Substitutions in a nanobody against Ruminococcus signal peptidase I

Target, signal peptidase I: MFVFTFAVNLVRVDGISMEDTLFDNDRLIIRSLFYKPKNGDIVVCSSDALGELIIKRVIALGGQHVMIDYEAGTVSVDGEVCDEPFLKYHALNDSDSFDKTFYKPEKGVYEYDVPEGYVFLMGDNRDHSNDSRRFGAVSENAVIGKAVFRFYSERAKTGKIK

Starting nanobody, numbered sequentially along the chain: QWQLVESGGGLVQAGGSLRLSCTASGFTFRIAAMGWYRQTAGNEREWVALIDPGGYTKYADSVKGRFTISRDNAKNTVYLQMNSLKPEDTAVYYCTAYVLGDDQEIDQYWGQGTPVTVSS

Every structure and binding outcome here came from computation, and none was measured.

1. Honestly, the Q104G candidate looked like a wash in the prediction. In the binder's CDR3, Q104 had hydrogen-bonded to target R31 and rested against it, whereas glycine only grazed that residue. The glutamine's contact was apparently worth little, and the starting design remained the reference.

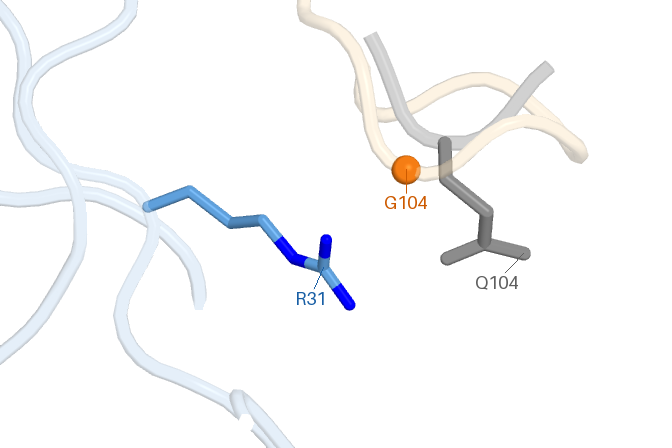
Q104G beside target R31, with the old side chain in gray, the new residue in orange and the target in blue. Only one of the repeated predictions is pictured each time, with dashes for its possible hydrogen bonds; the description keeps to bonds found in a majority of the models.

2. In this binder, P53M reduced predicted binding. The CDR2 proline had sat against target F6 and V8. The methionine candidate could not be placed reliably, so it is only a guess that a long, flexible side chain suited this spot less well than a compact ring. Proline stayed.

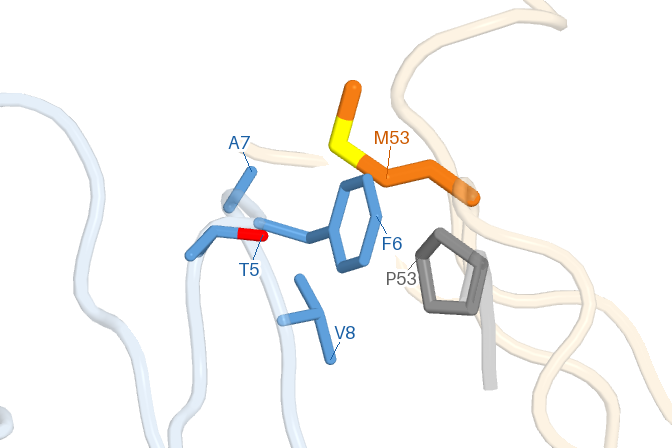
P53M with target T5, F6, A7 and V8.

3. With A32M in place, the modelled binder appeared to underperform the reference. A32, in CDR1, had only brushed target V8, and the candidate gave no trustworthy pose to compare. Extra bulk may have disturbed the loop, but the contacts did not explain the loss. Alanine was kept.

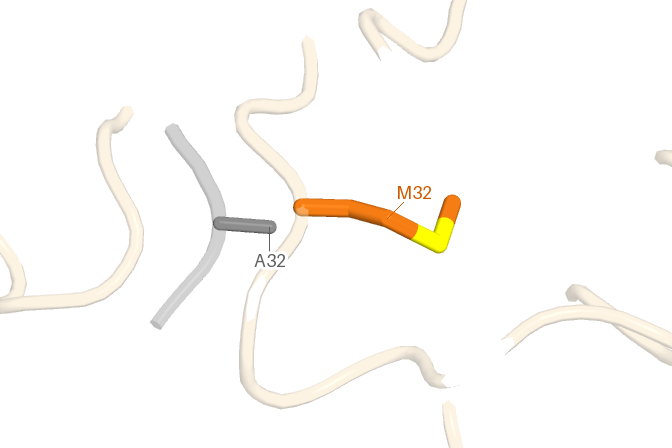
A32M, with no target residue near enough to be drawn.

4. For Y98F, the predicted call was enhanced binding. The CDR3 tyrosine had lain against target I29, F149 and F151, and phenylalanine kept I29 and F149 without adding a partner. These strand residues form a nonpolar patch, so shedding a hydroxyl may have made burial easier in this design, though the contacts alone showed no gain. This candidate became the reference.

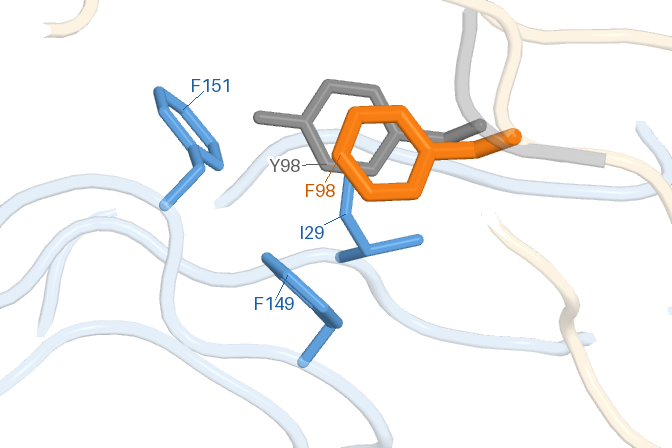
Y98F with target I29, F149 and F151.

5. Predicted affinity after D52R stood far below that of the reference. The CDR2 aspartate had touched target L10, while the arginine candidate had no dependable pose. The substitution both reversed the charge and lengthened the side chain, and either change could have upset the fit beside the target strand. It was dropped.

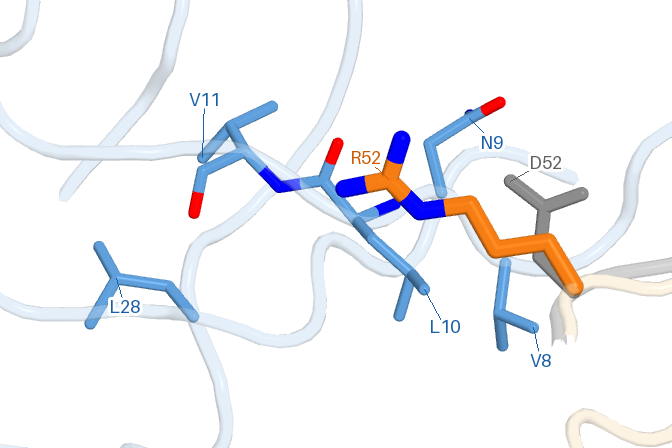
D52R laid onto the earlier design's pose, with target V8, N9, L10, V11 and L28.

6. With E105D in place, computed binding was much stronger than for the reference. The CDR3 glutamate had made no lasting contact with the target. Aspartate lay against target K160 and formed a salt bridge with it, while its backbone hydrogen-bonded to target R31. Its neighbours gained too: the backbone of binder G101 bonded to target R31, and binder Q104 met target Y35 and bonded to the backbone of target K36. Since the charge was unchanged, the likely explanation was geometry, with an acid shorter by one methylene letting the loop settle onto the target. E105D was carried forward alongside Y98F.

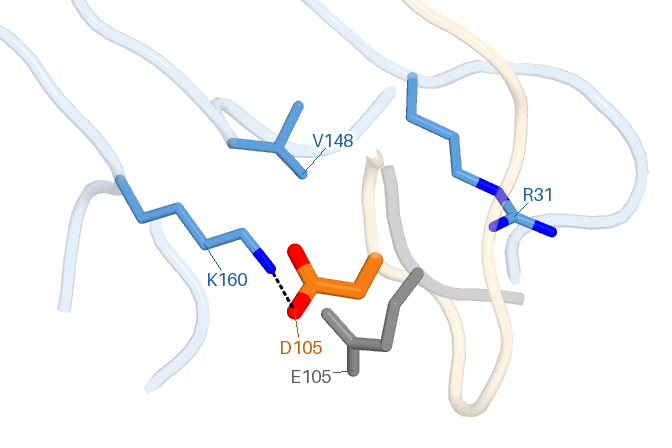
E105D with target R31, V148 and K160.

7. Frankly, the L50Y candidate looked like a big step backward in the model. The CDR2 leucine had contacted both L10 and F151 of the target. Tyrosine held only F151, and binder I31 also lost target A7. A large, rigid ring with a polar tip probably fitted poorly where leucine had bridged hydrophobic side chains. The reference kept L50.

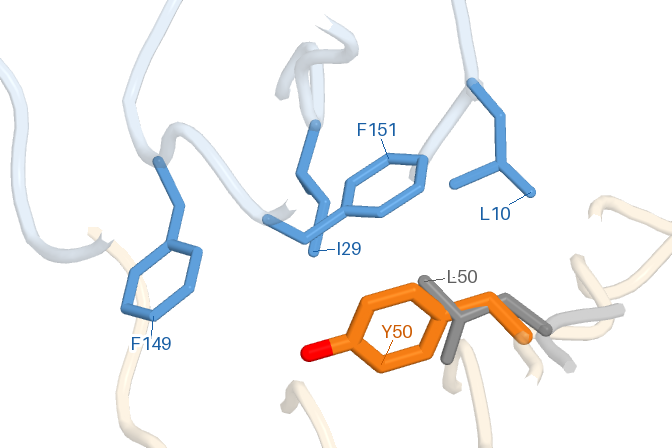
L50Y with target L10, I29, F149 and F151.

8. In this binder, P53D did not appreciably alter predicted binding. Proline had leaned on target V8 in the current reference. Aspartate contacted target F6 and A7 and hydrogen-bonded to T5 and the backbone of A7 and V8, while binder A33 picked up target V8. The cost of stripping water from a carboxylate may have cancelled the value of the new bonds. P53 was retained.

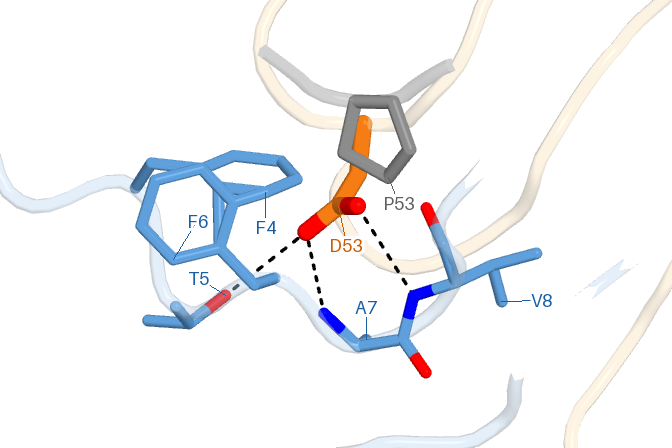
P53D with target residues F4 through V8.

9. With K58M in place, the binder was predicted to outbind the reference. The CDR2 lysine had reached target L10 and F151; methionine kept these and added V11, R12 and R27. Nearby, binder D52 gained contact with target N9 and a hydrogen bond to the L10 backbone, and binder Y56 also came against L10. An uncharged, flexible side chain plausibly suited the hydrophobic residues while avoiding repulsion from the target's arginines. K58M joined the reference.

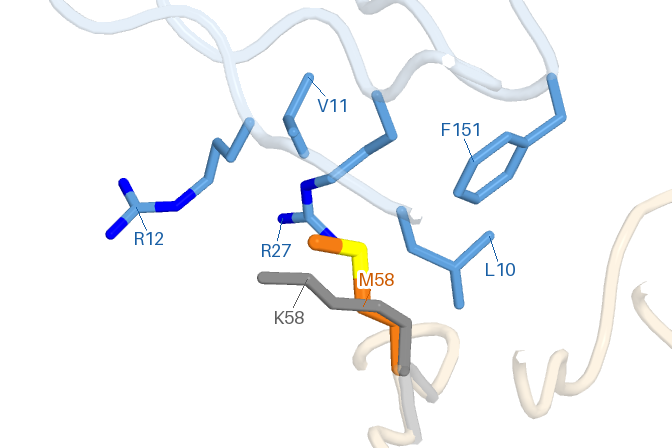
K58M with target L10, V11, R12, R27 and F151.

10. Q104G came up again on this newer background, and the predicted call was no real change. By now Q104 lay along target Y35 and K36 and bonded to the K36 backbone. Glycine merely skimmed target R31, and the backbone bonds from binder G101 and D105 to R31 disappeared. The contacts did not explain why these losses cost so little. The reference stood.

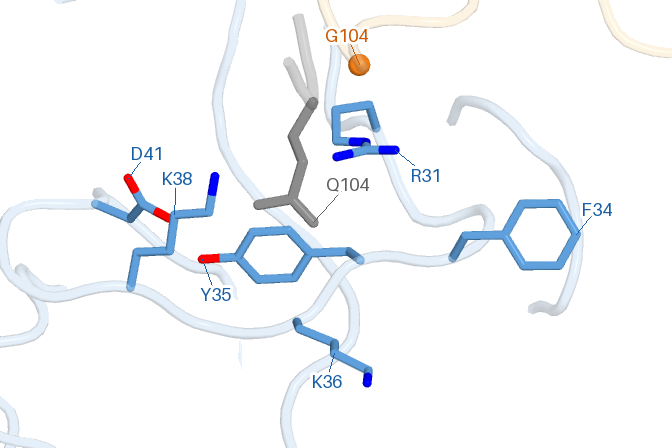
Q104G with target R31, F34, Y35, K36, K38 and D41.

11. Computed affinity after A33K fell far below that of the reference. The CDR1 alanine had scarcely reached target V8. Lysine hydrogen-bonded to target N9 and pressed against N9 and I29, but binder I31 lost target A7, binder P53 lost target V8, and binder D52 lost its bond to the target L10 backbone. The long, charged side chain seemed to make its own contacts by displacing its neighbours, and it was not kept.

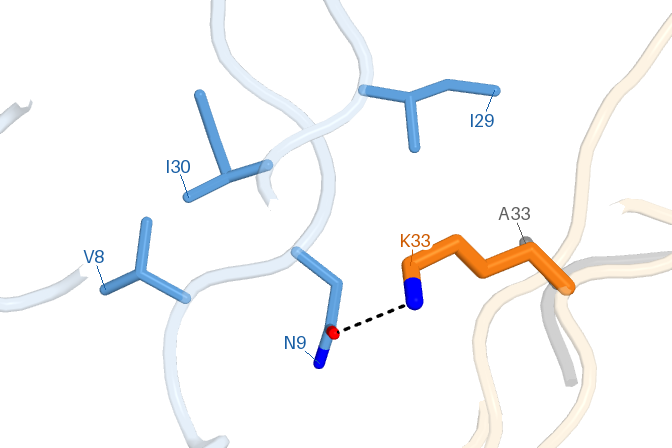
A33K with target V8, N9, I29 and I30.

12. With Q104L in place, modelled binding was about the same as for the reference. Leucine traded glutamine's contacts at target Y35 and K36 for R31 and F34, including a backbone hydrogen bond to R31. Binder L100 gained target V8, and binder D107 formed a salt bridge with target K160. Against that, binder G101 and D105 lost their backbone bonds to R31, and D105 no longer rested against K160. The exchange apparently evened out, and Q104 stayed.

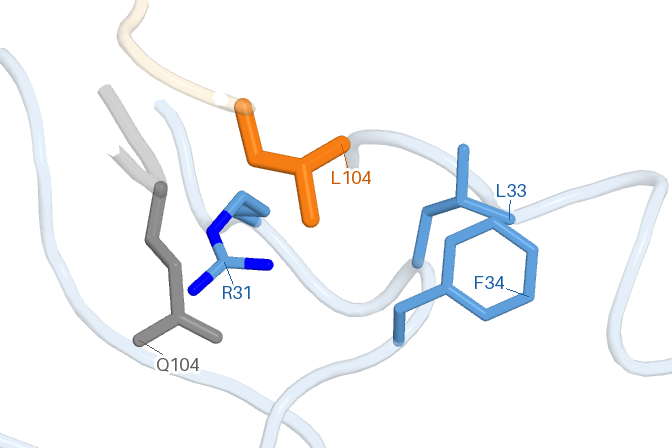
Q104L, with the old binder laid onto the new pose, beside target R31, L33 and F34.

13. Honestly, L100I looked like a draw in predicted binding. The CDR3 leucine had touched target A7, R31 and L33. Isoleucine preserved those contacts and added V8, and binder Q104 gained a hydrogen bond to the backbone of target F34. The isomers seemed to do the same hydrophobic job, so the reference was unchanged.

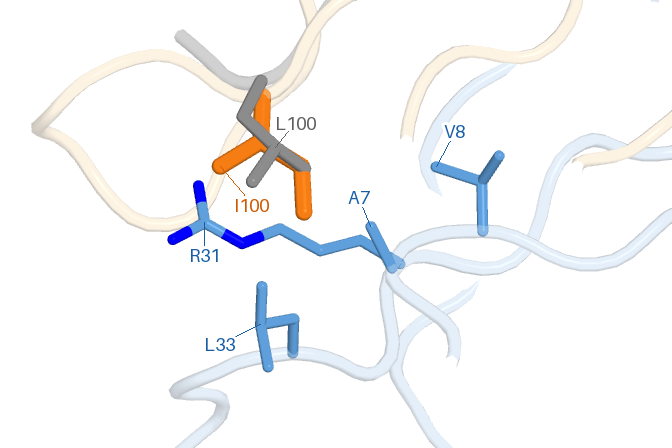
L100I with target A7, V8, R31 and L33.

14. In this binder, I31M left expected binding about where it was. The CDR1 isoleucine had contacted target A7, and methionine extended to L33 as well. Either nonpolar side chain apparently served beside these target loop residues, with no clear reward for longer reach. I31 remained.

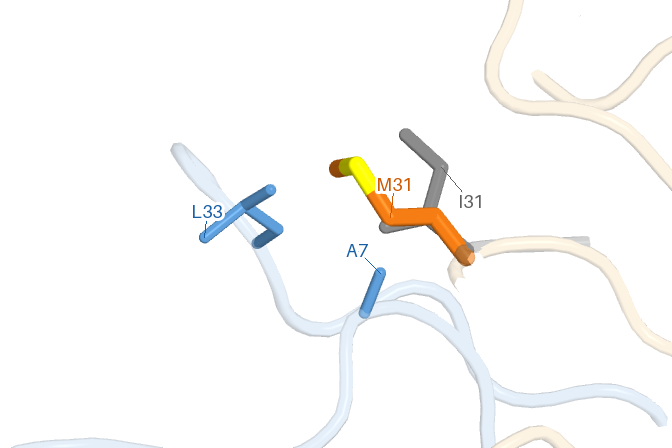
I31M with target A7 and L33.

15. With L100V in place, the modelled binder appeared to match the reference. The smaller valine kept target R31 and L33 but gave up A7, while binder Q104 gained hydrogen bonds to the target F34 backbone and, through its own backbone, to target K146. Together with L100I, this suggested that the position tolerated aliphatic side chains of differing shape. Leucine was retained.

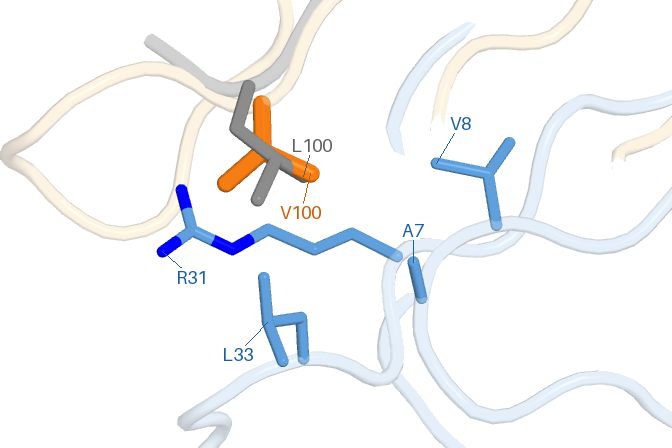
L100V with target A7, V8, R31 and L33.

16. The predicted call on D52Y was sharply reduced binding. Aspartate had contacted target N9 and L10 and bonded to the L10 backbone; tyrosine only touched L10. Binder Y56 lost target L10, and binder M58 lost target R12 and R27. A new bond from framework Y37 to the target F151 backbone and contact between binder Q108 and target F149 did not compensate. As with arginine, a bulky replacement for the small acid probably kept CDR2 from seating on the strand. D52 stayed.

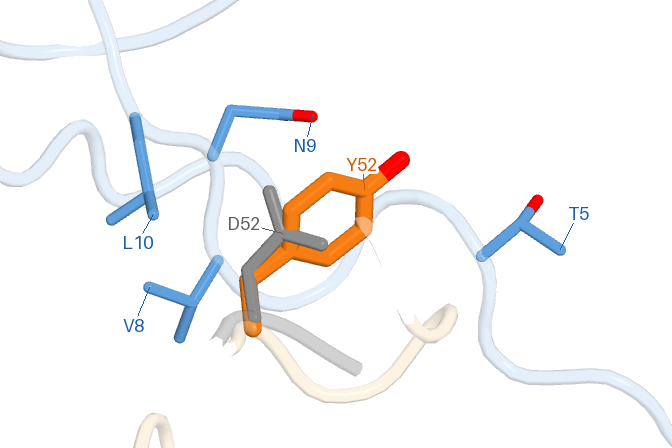
D52Y with target T5, V8, N9 and L10.

17. Predicted affinity after the reversion F98Y stood level with that of the reference. Both rings lay against target I29 and F149. Phenylalanine's earlier advantage therefore seemed to depend on the surrounding design, in a way the contacts did not explain. F98 was kept.

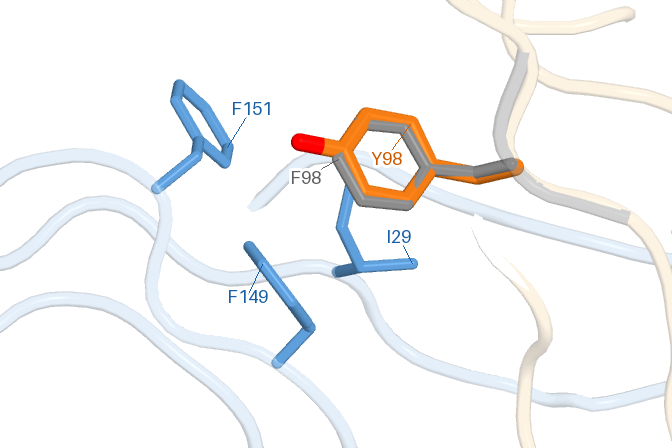
F98Y with target I29, F149 and F151.

The best design overall carried K58M, Y98F and E105D. It had a confidently modelled interface and was predicted to bind far better than the starting nanobody.

Its sequence: QWQLVESGGGLVQAGGSLRLSCTASGFTFRIAAMGWYRQTAGNEREWVALIDPGGYTMYADSVKGRFTISRDNAKNTVYLQMNSLKPEDTAVYYCTAFVLGDDQDIDQYWGQGTPVTVSS

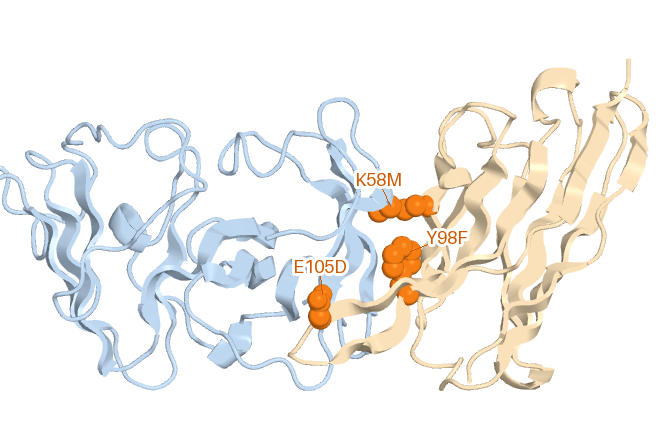
The whole final complex, with the target in pale blue, the binder in pale orange and the side chains that differ from the start as orange spheres.

The predictions favored a binder that covered the target's hydrophobic strand residues and placed short acids beside them. In CDR2, that meant leucine at 50 and methionine at 58 over target L10 and F151, supported by framework W47, with aspartate at 52 bonding to the target L10 backbone. In CDR3, it meant an aromatic ring at 98 against target I29 and F149, with binder I106 covering target I29 and V148. The largest predicted gain came from aspartate in place of glutamate at 105, paired with target K160.

Other binder positions were more forgiving: 31 and 100 accepted the nonpolar alternatives tried, 104 accepted glycine or leucine, and 53 accepted aspartate, though not methionine. The predictions disfavored enlarging binder A32 to methionine, and weighed most heavily against lysine at 33, tyrosine at 50, and arginine or tyrosine at 52. Near target V8 to L10, they favored side chains compact enough to leave their neighbours' contacts intact.